Researcher: The target is a DUF2789 domain-containing protein from Gammaproteobacteria. Its site spans helices and adjoining loops, and the binder is an antibody Fv, numbered sequentially along each chain.

Target: MDTHNHNMMNLFNQLGLKSDEEAITEFITLHPLGDNILLVNAPFWSDAQRHFLSESLQTDGDWTEIIDQLDAQLRANYRR

Starting design: VH: EVTLKESGPALVKPTQTLTLTCTFSGFSLSTRGVILGWIRQPPGKALEWLANIRYKDKKSYNPSLKNRLTISKDTSKNQVVLTMTNMDPVDTATYYCARYLYWTGMVWGQGTMVTVSS VL: DIQMTQSPSSLSASVGDRVTITCLASEDIFGFLAWYQQKPGKAPKLLIYAAKQLQSGVPSRFSGSGSGTDYTLTISSLQPEDFATYYCQQGYYIQLTFGGGTKVEIK

In silico complex, binder last:
């Protein structure tokens, strides 16, 4: 059973973001995502990050589950 | 290689329920990032988005029509079905299904004309 | 909720003219804008996505520009086959909205 923090750290590293637990928590706190916007459409992604996320989801590759978890965490924060 | 074809009745009487089927090939609704939507266009008028369906059976509806619309999929048949209840002559339009990937534009079917009259 | 205001609603131009069509969003859509061409009796055809990206197979005389709320489709040298109605569409929100269309007539 994979730990989400390890997989999430690797995802953030792939996105070129600081990937320690504090940085991940801060990113999620600062970037709430509403239910009416798709993850890849969020305005805070760079073009390179958006392309990576979009291609990963379209190919149903190894990143797909952890990207879905990031999506859920960003949206959970939006409700506040 | 992506194809979409709409099918359903050409004529519907007022108050009846319209059922439209989109049969597609060249992509899968099981793929994340793939969205299938329905759009209509009354004769001589602008395009209006109706509904979409995407990965994990997530659905969204035009708020002004949401009480009348239901979208569903049958991945074994490569089909998406739209139902629209309580049809009225103002709902006379060409109905399109379309596929799009996230931030890209749509690839459209040819459309099917639905006339609502007595 | 996003309104897309497209202008003009119609225009007439000669072959070879530069044609400009504008699309105004009621709020920022961050470049998630597509342009479609529709000929009578046909389904819309994608020309431009992501505000400025030319779809494969579309002639280079078509270009898109803009950001924020203001977007523009330009046809640099109008051709006879460009007689059509053009629509903008925001794709930022899951609830898609289209502009009212611009009918281009060639004199």
């Amino acid at each position: 059973m994979d730990t989400h923090n390890h997989n999430m750290m690797n995802l953030f590293n792939q996105l070129g973001l600081k990937s320690d637990e504090e940085a991940i928590t801060e990113f999620i706190t600062l970037h709430p995502l509403g239910d009416n916007i798709l993850l890849v459409n969020a305005p805070f992604w760079s073009d390179a990050q958006r392309h990576f996320l979009s291609e990963s989801l379209q190919t149903d590759g190894d990143w797909t589950e952890i990207i879905d978890q990031l999506d859920a965490q960003l949206r959970a924060n939006y409700r506040r | 290689e992506v194809t979409l074809k709409e099918s359903g009745p050409a004529l519907v009487k007022p108050t009846q329920t319209l059922t439209l089927t989109c049969t597609f090939s060249g992509f899968s609704l099981s793929t994340r990032g793939v969205i299938l939507g329905w759009i209509r266009q009354p004769p001589g008028k602008a395009l209006e988005w109706l509904a979409n369906i995407r990965y994990k059976d997530k659905k969204s509806y035009n708020p002004s029509l949401k009480n009348r619309l239901t979208i569903s999929k049958d991945t074994s048949k490569n089909q998406v079905v739209l139902t629209m209840t309580n049809m009225d002559p103002v709902d006379t339009a060409t109905y399109y299904c379309a596929r799009y990937l996230y931030w890209t534009g749509m690839v459209w079917g040819q459309g099917t004309m639905v006339t609502v009259s007595s | 909720d996003i309104q897309m205001t497209q202008s003009p609603s119609s225009l007439s131009a000669s072959v070879g003219d530069r044609v400009t069509i504008t699309c105004l969003a009621s709020e920022d859509i961050f470049g998630f804008l597509a342009w479609y061409q529709q000929k009578p009796g046909k389904a819309p055809k994608l020309l431009i996505y992501a505000a400025k990206q030319l779809q494969s197979g579309v002639p280079s005389r078509f270009s898109g520009s803009g950001s924020g709320t203001d977007y523009t489709l330009t046809i640099s040298s109008l051709q006879p086959e460009d007689f059509a109605t053009y629509y903008c569409q925001q794709g930022y929100y899951i609830q898609l909205t289209f502009g009212g269309g611009t009918k281009v007539e060639i004199k």

What does the starting interface look like?

Modeller: The light chain meets target N36 to P43 and R50, while the heavy loops reach target L38, V40, R50 and the stretch from L57 to D68. Structures and binding changes here are predicted and scored by a model, not measured in a lab.

Researcher: What comes of heavy Y102E with light F32L?

Modeller: The pair is superior by the score and becomes the template, the design that further replacements build on. In CDR-H3, heavy E102 gives up tyrosine's contact with target L57, keeps L38 and V40, and adds hydrogen bonds to the L39 and V40 backbone, whose amides plausibly suit a carboxylate. Its own backbone bonds to target S54. Light L32, in CDR-L1, touches target N41 and R50 as phenylalanine does. Neither replacement can take the credit alone.

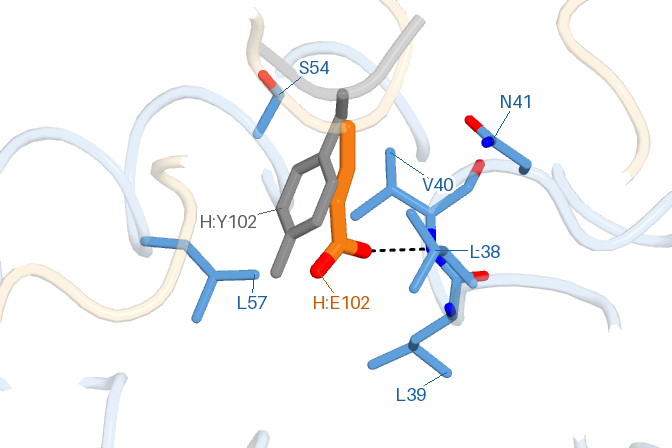
Heavy Y102E is shown with the old side chain gray, the new one orange, and target residues including L38, L39 and V40 blue. These views use one predicted model apiece and draw its polar contacts as dashes; the text counts only contacts that most of the models share.

Researcher: And heavy E102R with heavy W103Y?

Modeller: By the score, that design is far inferior. In the template, heavy W103 rests against target V40, R50 and H51, but this variant cannot be placed reliably. Reversing the charge at heavy 102 may break its bonds to the target backbone, though the smaller ring could also matter.

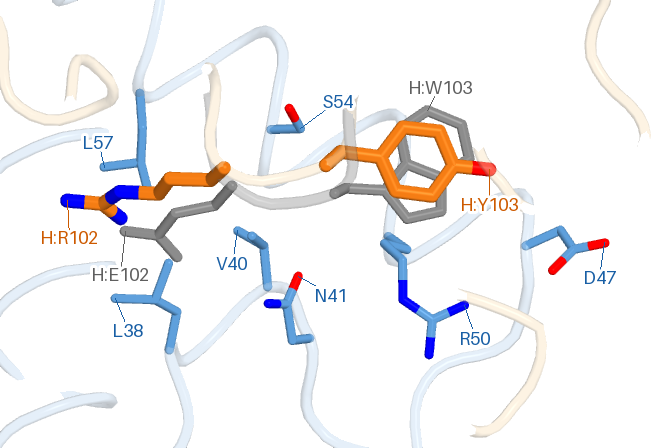
Heavy E102R and W103Y appear with target L38, V40, N41 and R50.

Researcher: What about light L32D?

Modeller: It is far inferior by the score. Leucine lies against target N41 and R50, whereas aspartate yields no dependable binding arrangement. Despite the nearby arginine, the position seems to want nonpolar bulk rather than a short acid.

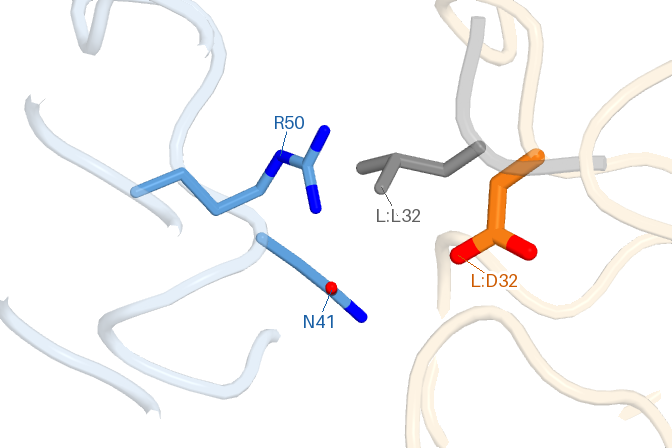
Light L32D is shown beside target N41 and R50.

Researcher: How does heavy R32Y fare?

Modeller: The score rates it inferior. This CDR-H1 arginine forms salt bridges with target D68 and D71. Tyrosine instead contacts target V40 and L57 and bonds to the L39 backbone, while heavy E102 loses its bonds to L39 and V40. A new bridge from heavy K56 to target D68 apparently cannot compensate.

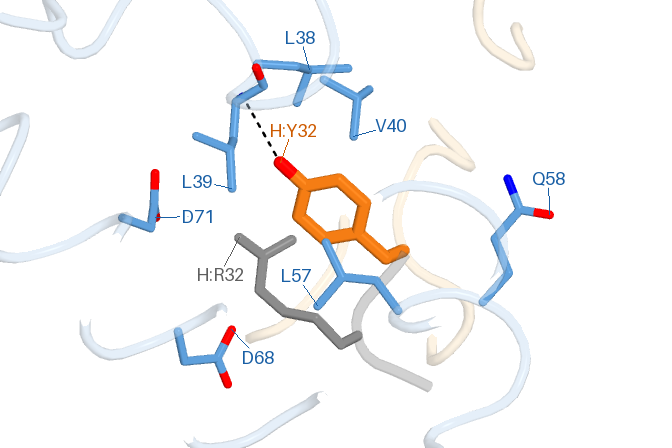
Heavy R32Y is drawn with target L39, V40, D68 and D71.

Researcher: In CDR-H2, what happens with heavy R54I and Y55H?

Modeller: Together they are far inferior by the score. Arginine's contact with target L38 dwindles with isoleucine, and histidine loses tyrosine's faint touch on target D68. Heavy E102 also loses its bonds to the target backbone, which may contribute, but the replacements' separate effects are unknown.

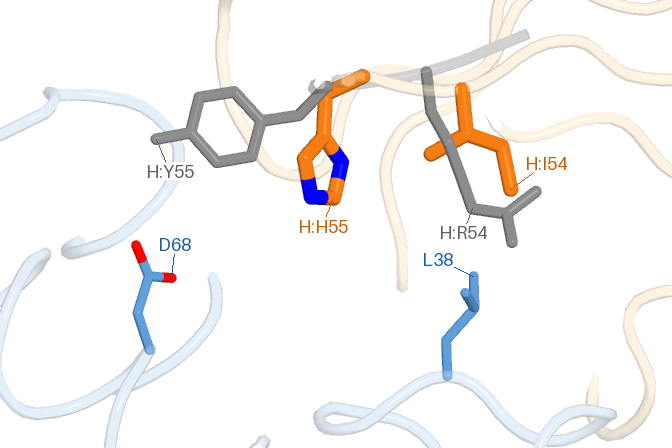
Heavy R54I and Y55H appear alongside target L38 and D68.

Researcher: And light I94N, in CDR-L3?

Modeller: This too is far inferior by the score. Isoleucine nestles against target N36 and L38, with a main-chain hydrogen bond to N36. Asparagine leaves the complex uncertain, perhaps because a polar amide covers the target leucine poorly.

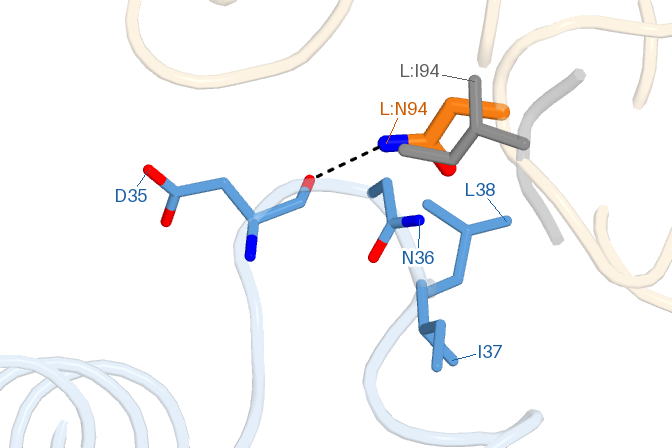
Light I94N is shown with target D35 through L38.

Researcher: What does light Y93I do?

Modeller: It gives a design superior by the score, and joins the template. Tyrosine sits against target N36 and I37, while isoleucine only grazes them. The contacts do not explain the gain.

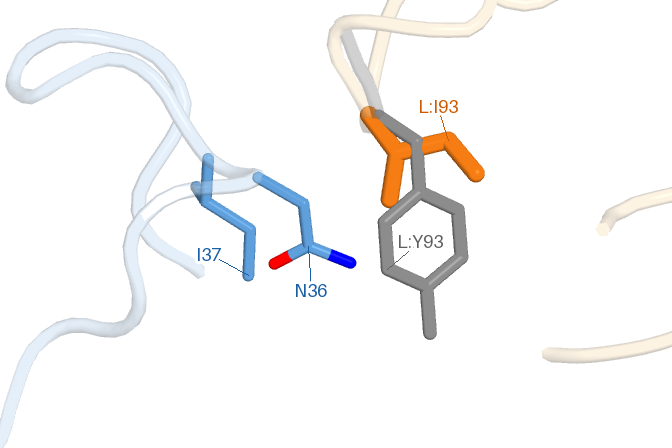
Light Y93I is drawn beside target N36 and I37.

Researcher: How about heavy R32F with heavy Y55F?

Modeller: The result is far inferior by the score. Heavy F32 touches target L39, L57, I67, D68 and D71 but cannot form arginine's salt bridges. Heavy F55 still meets target D68, without the hydrogen bond tyrosine makes in this template. Together, the losses suggest that these acids prefer charged or polar partners.

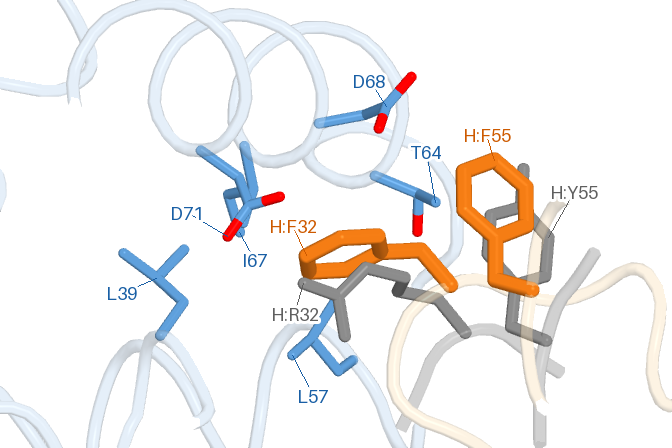
Heavy R32F and Y55F appear with target L39, L57, D68 and D71.

Researcher: What is the outcome for light Y92N?

Modeller: Far inferior, by the score. The tyrosine ring lies on target I37 and P43, and with asparagine no trustworthy placement emerges. That nonpolar patch probably needs a larger, more hydrophobic cover.

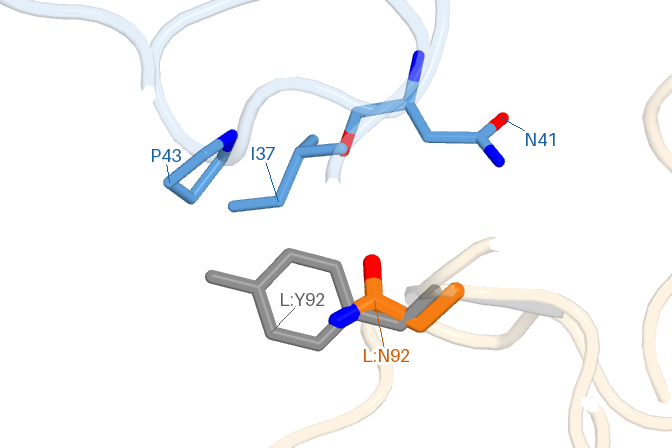
Light Y92N is shown with target I37, N41 and P43.

Researcher: And light Y92F?

Modeller: The score is about level, so the template keeps tyrosine. Phenylalanine covers the same target I37 and P43, suggesting that the ring matters and the hydroxyl is dispensable.

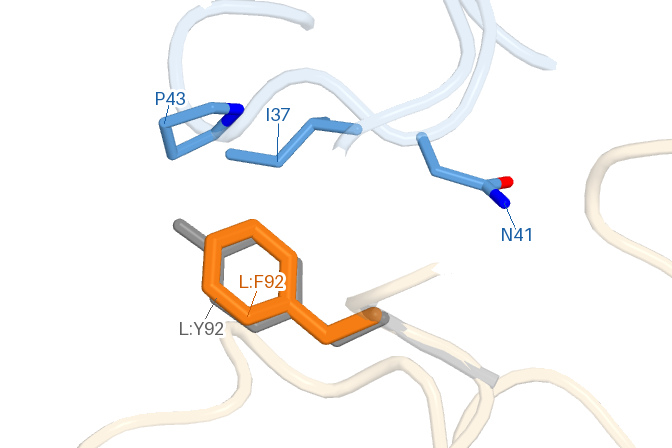
Light Y92F is drawn with target I37, N41 and P43.

Researcher: Back in CDR-H3, what about heavy L101F?

Modeller: That design is superior by the score and becomes the template. Both side chains contact target Q58, but now heavy G33 gains a main-chain hydrogen bond with target L57, while heavy W103 leaves target V40. The broader ring may help seat the neighbouring loop.

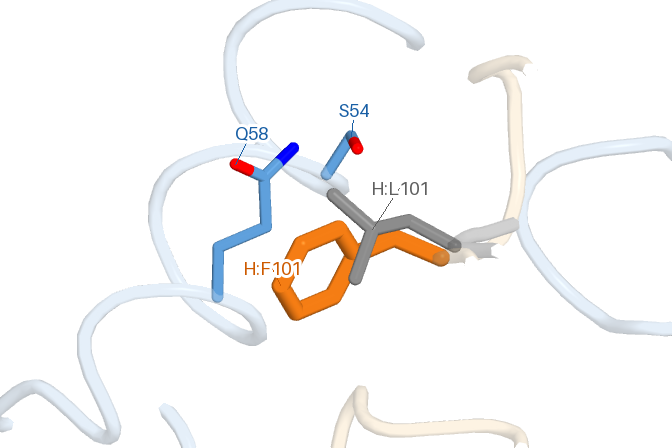
Heavy L101F appears beside target S54 and Q58.

Researcher: How does heavy R54W compare?

Modeller: By the score it is far inferior. Tryptophan contacts target L38 as arginine does, but the bond between heavy G33 and target L57 disappears. Considering the earlier isoleucine design too, hydrophobicity alone seems insufficient here; arginine's flexibility or charge may matter.

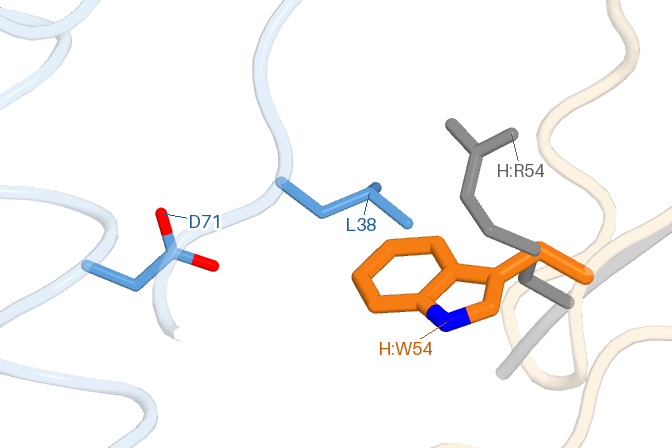
Heavy R54W is shown with target L38 and D71.

Researcher: What follows from heavy W103Q?

Modeller: A design far inferior by the score. Glutamine keeps the backbone hydrogen bond to target N41 and the contact with R50, but loses tryptophan's contacts with target H51 and S54. That loss need not be the cause.

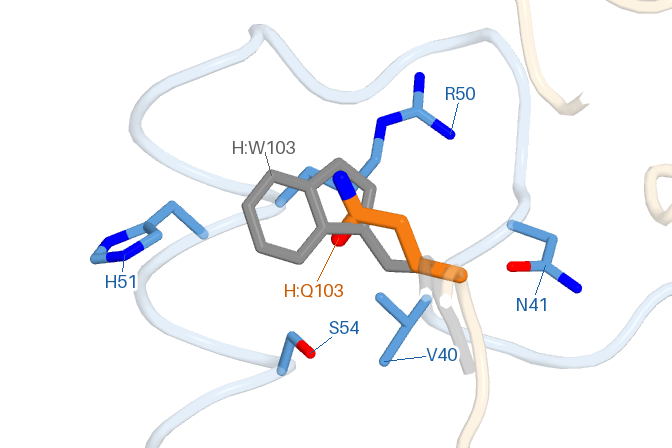
Heavy W103Q is drawn with target N41, R50, H51 and S54.

Researcher: And heavy W103G?

Modeller: It scores about the same as the template, which retains tryptophan. Glycine preserves only the backbone bond to target N41. Lost packing therefore cannot by itself explain the glutamine result; a polar side chain may carry its own cost here.

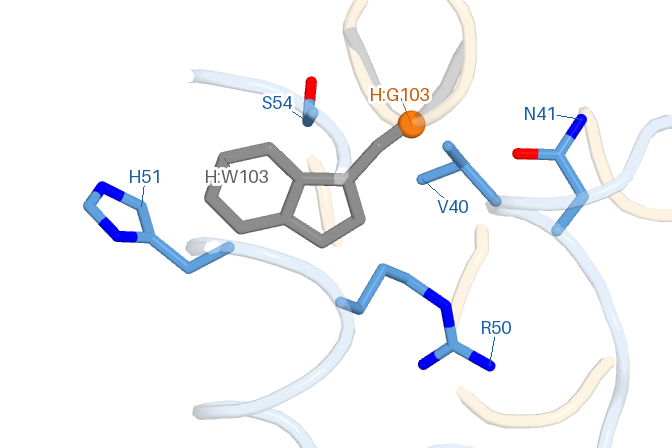
Heavy W103G appears with target N41, R50, H51 and S54.

Researcher: What about heavy T31I with light Y92F?

Modeller: The score is essentially unchanged, and neither is carried forward. In CDR-H1, threonine skims target L57, Q58 and D60, whereas isoleucine settles against D60, an acid that probably offers little to a hydrocarbon. Light F92 again keeps the contacts with target I37 and P43.

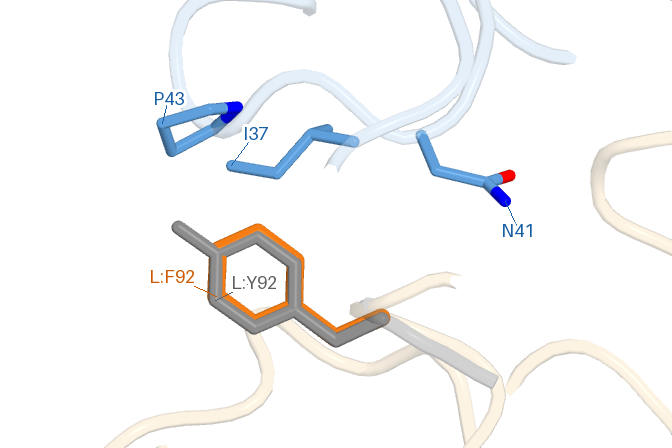
Light Y92F is shown beside target I37, N41 and P43.

Researcher: And heavy G33A?

Modeller: It is comparable by the score, so glycine stays. Alanine trades the main-chain bond with target L57 for packing against L57 and Q58, possibly an even exchange.

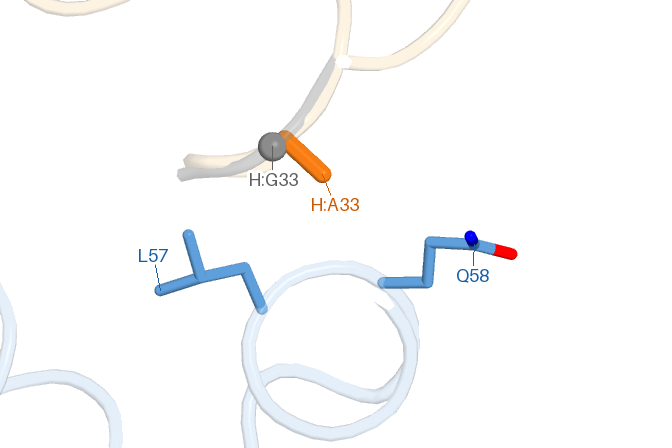
Heavy G33A is drawn with target L57 and Q58.

Researcher: Which design is best overall?

Modeller: The one carrying heavy L101F and Y102E with light F32L and Y93I. It is far superior to the start by the score, and its interface is predicted with confidence.

Final design: VH: EVTLKESGPALVKPTQTLTLTCTFSGFSLSTRGVILGWIRQPPGKALEWLANIRYKDKKSYNPSLKNRLTISKDTSKNQVVLTMTNMDPVDTATYYCARYFEWTGMVWGQGTMVTVSS VL: DIQMTQSPSSLSASVGDRVTITCLASEDIFGLLAWYQQKPGKAPKLLIYAAKQLQSGVPSRFSGSGSGTDYTLTISSLQPEDFATYYCQQGYIIQLTFGGGTKVEIK

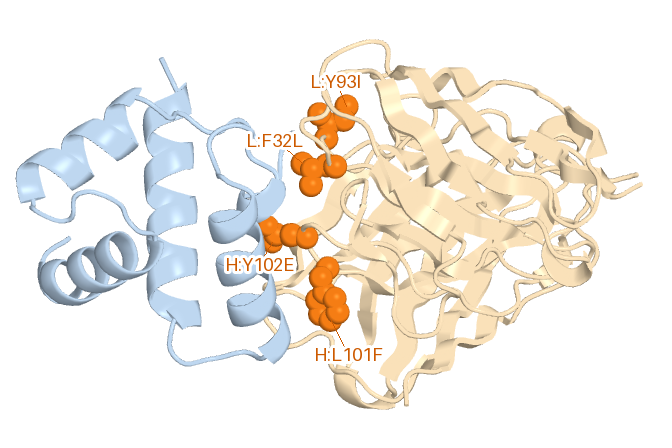
The whole final complex shows the target pale blue, the binder pale orange, and side chains that differ from the start as orange spheres.

Researcher: What does this target want from a binder?

Modeller: The predictions favor glutamate at heavy 102 facing the backbone of target L39 and V40, although its gain is seen only together with light F32L. They favor positive charge near target D68, supplied by heavy R32 and K56, along with arginine at heavy 54 against target L38 and phenylalanine at heavy 101 against Q58.

On the light chain they favor nonpolar cover: L32 against target N41 and R50, an aromatic ring at light 92 over target I37 and P43, and light I94 against target N36 and L38. Isoleucine is preferred to tyrosine at light 93 despite little contact. Backbone hydrogen bonds complete the interface, from heavy 103 and light 91 to target N41, light 94 to target N36, and heavy 33 to target L57. Heavy 103 accepts tryptophan or glycine, and heavy 33 glycine or alanine.

The predictions disfavor short polar or acidic side chains at light 32, 92 and 94, aromatics at heavy 32, tryptophan at heavy 54 and glutamine at heavy 103. Arginine at heavy 102 and isoleucine at heavy 54 are also suspect, though each appears only in a pair.